Tuning a minibinder against a carboxyltransferase domain

The target is a carboxyltransferase domain-containing protein from Hyphomicrobiales.

Target sequence: MTSIGGMTAERPLVAPLGDSALVVRFAERLDPAANVAALALNAQLADDPIPGVVEVVPSLVSVLVRYDPGATNINRLSGEIALRLSGAMPADPTHHMVTVRFGGLDGPDLAEVAAQLGLTPDGFIAAHCAGPLRLLATGFAPGFVYCGFHPEALVVPRRQDVRPLVPKGSVLFAAGQTAIAATDIPTGWHVVGRTEFANFDPGRMPPTLLAAGDLVQFEALA

Starting minibinder: SNTFTELEMEDLLIQVSQEFNKKALKLFEELKTGGNRDRLLKKYLELTQRFREEAQAIIRRSSAAGDIGNVLADIDAVSEELIEEFDRLQ

All the structures and binding outcomes below were predicted by computer, and none was measured in the lab.

The first step was Q18E, on the binder's first helix, and it came out ahead of the starting design in the prediction. The glutamine had rested against target V57 and T138 and hydrogen bonded to the backbone of P58 and T138. The glutamate stayed against the same residues and hydrogen bonded to T138, but let go of P58. A carboxylate is a strong hydrogen bond acceptor, which may suit this spot, although the contacts alone do not settle the reason. The Q18E design became the current lead.

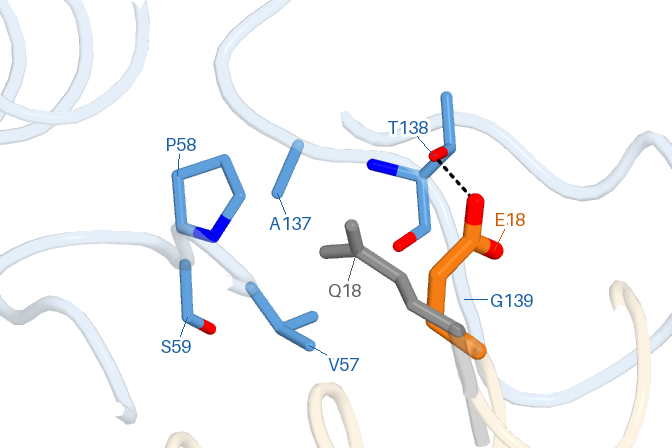
Q18E beside target V57, P58 and T138, with the old side chain in gray, the new one in orange and the target's residues in blue. Throughout, dashed lines are the polar contacts of just the one model drawn; the text follows the consensus of the predictions, so the two can differ.

The second step combined V16I, L25N and E29K, all on helix 1, and scored far below the current lead. Binder L25 had sat against target F200 and P207, a nonpolar surface well suited to leucine. Asparagine gave that up for a hydrogen bond to T208, and the binder shifted, loosening its hold on target L60, Y146 and P186. Binder position 16 still only grazed target R66, and position 29 still lay against target M205. The lost hydrophobic packing is the likeliest cause, though L25N was not tested alone.

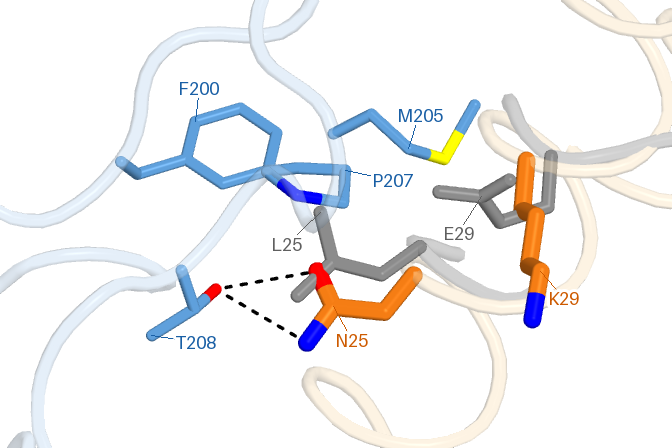
L25N and E29K near target F200, M205, P207 and T208, with the old binder laid onto the new pose.

Next came E8F on helix 1 with L82P on helix 3, a pair predicted to bind much worse. Phenylalanine still leaned on target R25 but could not keep the glutamate's salt bridge to it. Proline hardly reached target P142, which the leucine had covered. Proline also lacks the backbone NH that a helix relies on, so the penalty could have come from the fold, the lost charge pair or both.

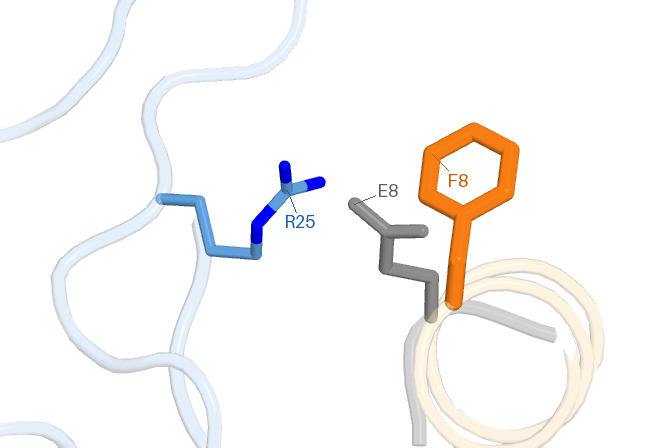
E8F next to target R25.

With L12K and I14Y on helix 1 and E81R on helix 3, predicted affinity was far lower. Lysine abandoned the contact that binder L12 had made with target L17. Tyrosine stayed on target L60 but traded Y146 for A137, and nearby binder D11 stopped packing against target S59 and L60, hinting that the ring was too bulky. Arginine remained on target T183 and removed a like-charge pairing with D184, but any benefit was hidden in the overall loss.

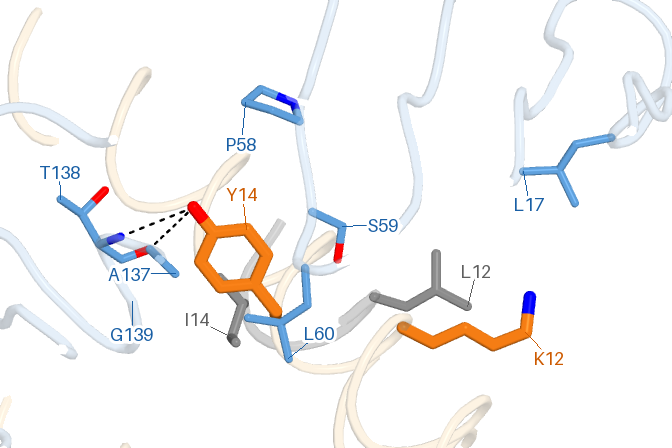
I14Y and L12K, with target L17, L60 and A137 among the residues shown.

The single mutation E18K was predicted to be severely damaging. The glutamate had been tucked against target V57 and T138, hydrogen bonding to the latter, and with lysine the model could no longer place the binder reliably. Lysine is longer, positively charged and unable to accept a hydrogen bond, and any of these might have been the problem.

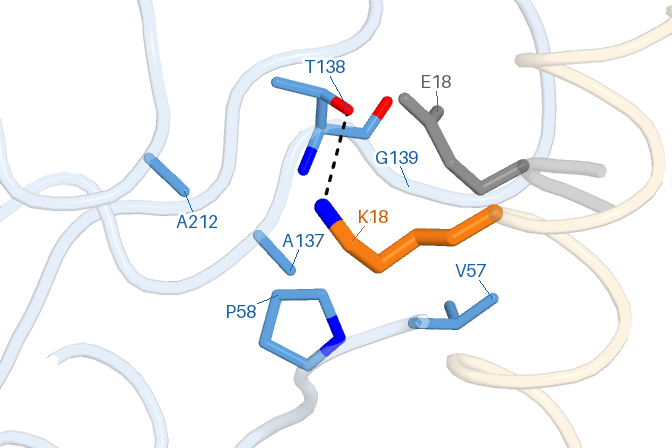
E18K among target V57, P58, A137, T138 and G139.

The following step paired K22R, on helix 1, with K32L, in the loop after it, and the design was predicted to bind better. Binder K22 had only brushed target E55, whereas arginine, with its broad, hydrogen-rich tip, formed a salt bridge to E55 and a hydrogen bond to the backbone of V56. At position 32, a hydrogen bond to the backbone of target P202 gave way to leucine packing against G203 and M205. Binder L82 also picked up target F200. Either mutation could have supplied the gain, and both were carried into the new lead.

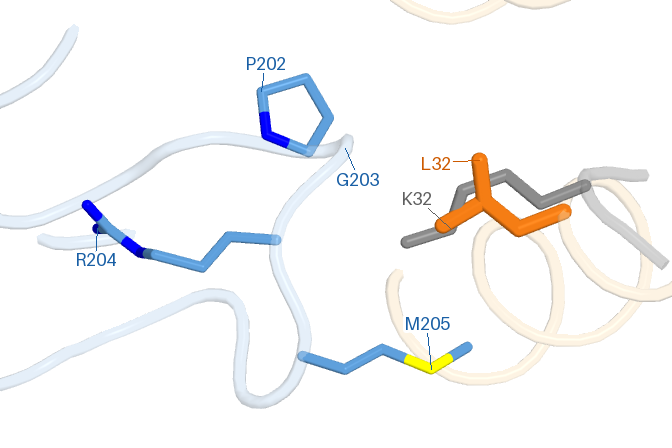
K32L by the target loop of P202, G203, R204 and M205.

S17V, in the middle of helix 1, fell far behind the current lead in the prediction. The serine had hydrogen bonded to the backbone of target F140. Valine lay against G139 and F140 but had no hydroxyl to offer, and binder D11 and I14 lost packing on target S59, L60 and Y146. A branched side chain this close to the target's backbone probably nudged the helix out of its seat.

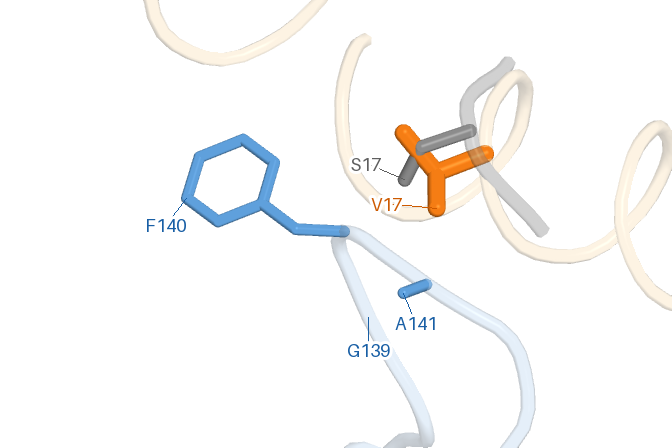
S17V facing target G139, F140 and A141.

The next design carried L7M and N21L on helix 1 and E81H on helix 3, and it scored far below the lead. Binder L7 had nestled against target R29, L30 and V61, binder N21 had hydrogen bonded to the backbone of target A141, and binder E81 had touched target T183. The mutant gave no trustworthy binding pose, so the loss cannot be traced to any one of them.

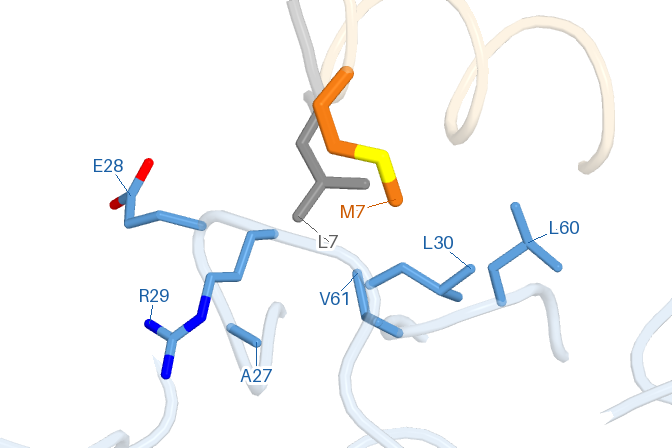
L7M near target E28, R29, L30 and V61.

A77M, on helix 3, was predicted to be tolerated, with no real gain. Alanine had touched target P186, and the longer methionine reached L165 and I185 as well. The contacts do not explain why this extra nonpolar packing earned nothing, and the lead kept its alanine.

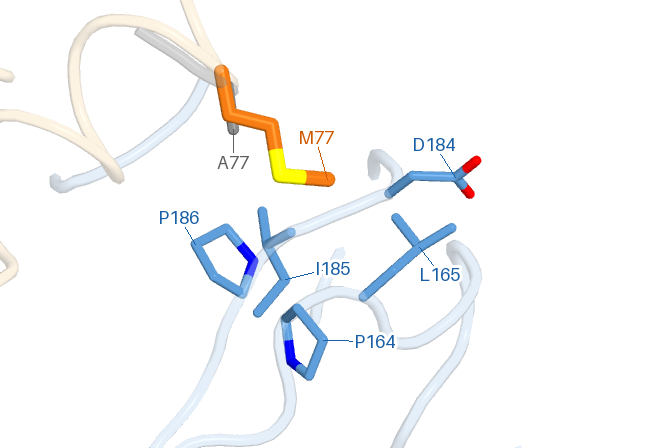
A77M with target L165, I185 and P186.

Trying E19L on helix 1 with L89F at the end of helix 3 left predicted affinity about the same. Leucine lay across target E55, V57 and R66 as the glutamate had, minus the salt bridge to R66. Meanwhile, binder K23 took over from R22 as the partner of target E55, and phenylalanine at 89 lost touch with target P202. Neither the R66 salt bridge nor that P202 contact seemed essential. The lead stayed as it was.

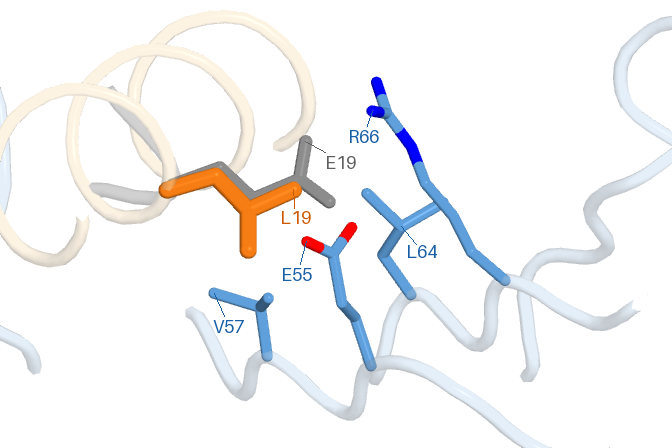
E19L over target E55, V57, L64 and R66.

E10D, on helix 1, scored level with the current lead and was not kept. Aspartate is one carbon shorter than glutamate but still made the salt bridge to target R158, presumably because the arginine is long and flexible enough to meet either acid.

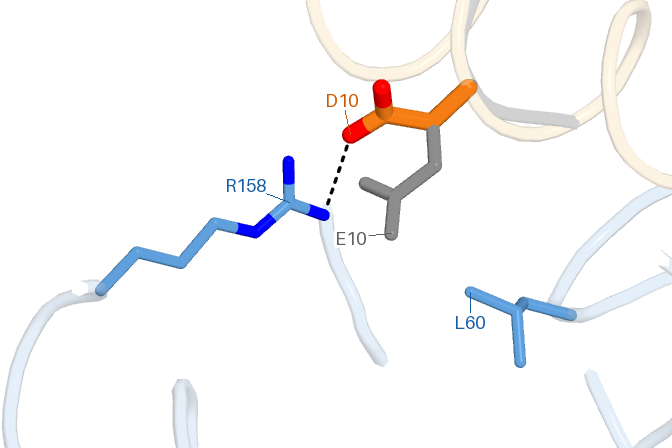
E10D near target L60 and R158.

For L89V, the prediction was again essentially unchanged. Valine made no lasting contact with the target, where leucine had touched P202. Together with the phenylalanine result, this suggested that the tip of helix 3 contributed little. The lead retained L89.

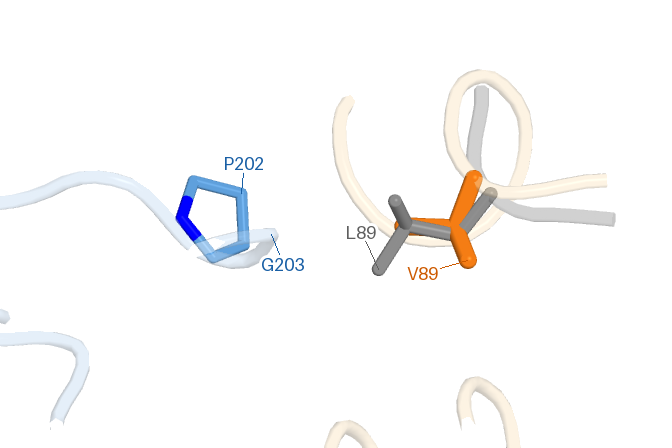
L89V beside target P202 and G203.

E18R on helix 1, together with E54G on helix 2, was predicted to bind far worse. Binder E18 had held target T138 and binder E54 had formed a salt bridge with target R66, but the mutant had no dependable pose to compare. Glycine may have weakened helix 2. Still, the result echoed E18K, which suggests that a long, positive side chain does not fit at 18.

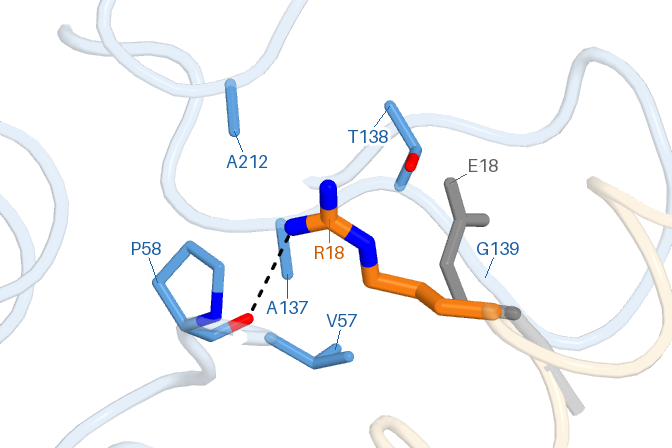
E18R among target V57, P58, A137, T138 and G139.

I14D, on helix 1, came out far behind in the prediction. Isoleucine had packed against target L60 and Y146, while aspartate merely skimmed these and their neighbors. Binder D11 lost its backbone hydrogen bond to target S59, and binder S17 lost its bond to target F140. Putting a charge into a nonpolar recess is costly, and with the earlier tyrosine result, this pointed to a need for a medium-sized hydrophobic residue.

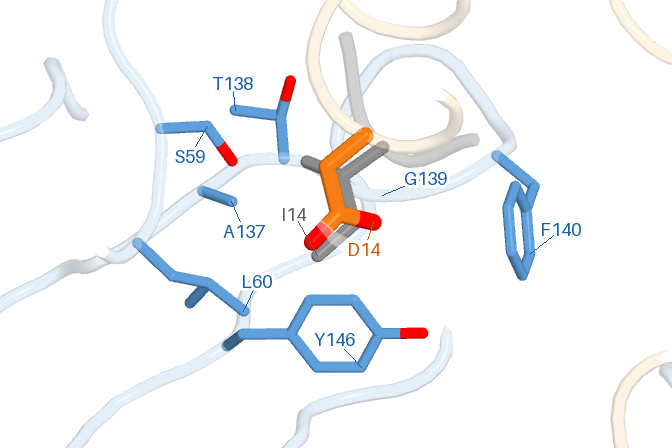
I14D surrounded by target S59, L60, A137, F140 and Y146.

Another step made E10I, L12F and Q15R, all on helix 1, and predicted affinity was much lower. Isoleucine forfeited the salt bridge to target R158, and phenylalanine found no stable partner. Arginine at 15 stayed on target V57 and L64, but dropped the glutamine's hydrogen bonds to V57 and S62 and brought a positive charge close to R66. Binder D11 also lost part of its grip on the target. The two unfavorable charge changes are plausible culprits, though their shares cannot be separated.

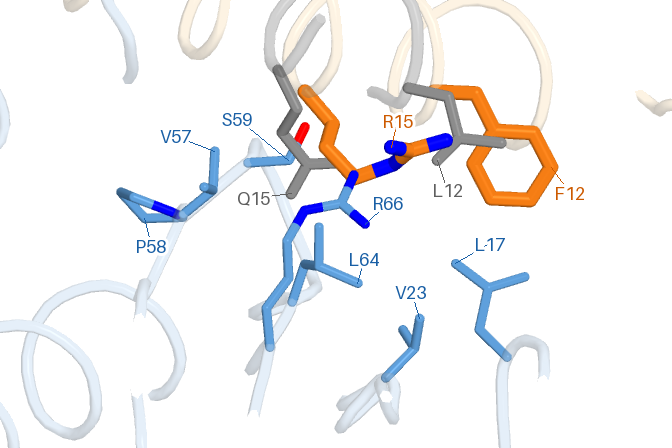
Q15R and L12F near target L17, V23, V57, L64 and R66.

The combination of Q15N and E19L on helix 1 with N70Q on helix 3 scored above the current lead. Asparagine kept the packing on target V57 and L64 without the glutamine's hydrogen bonds, and leucine rested on target E55 and V57, away from R66. Position 70 had no consistent contact before or after. The pose moved: binder F4 reached target L17, binder L25 added target P202, and binder R37 formed a salt bridge with target D201, while binder S17 and N21 lost their bonds to the backbone of target F140 and A141. The gain may reflect this new seating more than any single side chain, especially as E19L had appeared earlier in a neutral pair. All three mutations were carried forward in the new lead.

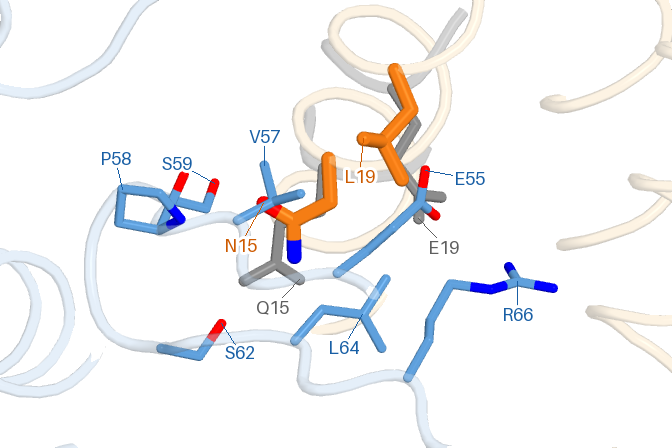
Q15N and E19L along target E55, V57, S62, L64 and R66.

L12E with N15S, both on helix 1, was predicted to bind worse than that lead. Glutamate left target L17 for V23 and a salt bridge with R25, while serine kept the contacts with target V57 and L64. The binder shifted again, F4 came off target L17, and binder E8 ended up near the like charge of target E28. The new salt bridge apparently did not make up for uncovering L17, though the smaller serine may also have contributed. Neither mutation was kept.

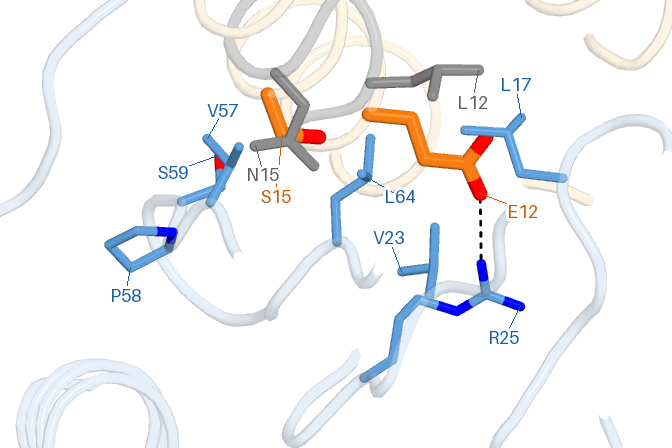
N15S and L12E near target L17, V23, R25, V57 and L64.

The best design overall therefore carried Q15N, Q18E, E19L, K22R, K32L and N70Q. It scored far above the starting design, with a confidently predicted interface. In its shifted pose, R22 and L32 were no longer among the main contacts, helix 2 lay against target F140, P142 and F200, and helix 3 helped cover target L17.

Final minibinder: SNTFTELEMEDLLINVSELFNRKALKLFEELLTGGNRDRLLKKYLELTQRFREEAQAIIRRSSAAGDIGQVLADIDAVSEELIEEFDRLQ

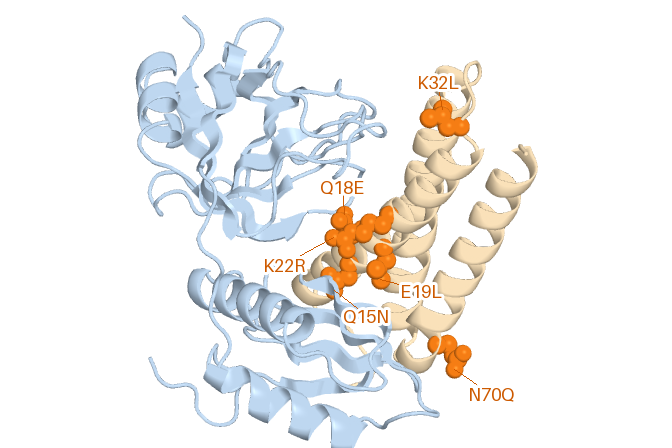
The whole final complex, with the target in pale blue, the binder in pale orange and the side chains that differ from the start as orange spheres.

For this target, the predictions favor an interface built around helix 1. The best-supported choices are glutamate at binder position 18 against target T138, a medium-sized hydrophobic residue at 14 against target L60 and Y146, and a small serine at 17 beside target F140. Binder D11 was never mutated, but its hydrogen bonds to target residues 59 to 62 look like an anchor, and its contacts there eroded in many of the weaker designs.

With less certainty, since the evidence came mostly from combined mutations, the predictions favor leucines at binder positions 7, 12 and 25 to cover target L30, L17 and F200, acids at 8 and 10 to meet target R25 and R158, and a neutral polar residue at 15. Positions 19, 77 and 89 appear to allow some variation. The things to avoid are a positive charge at 18, a charged or bulky residue at 14, valine at 17 and, more tentatively, arginine at 15, proline within helix 3 and polar replacements for the leucines that cover the target's hydrophobic patches.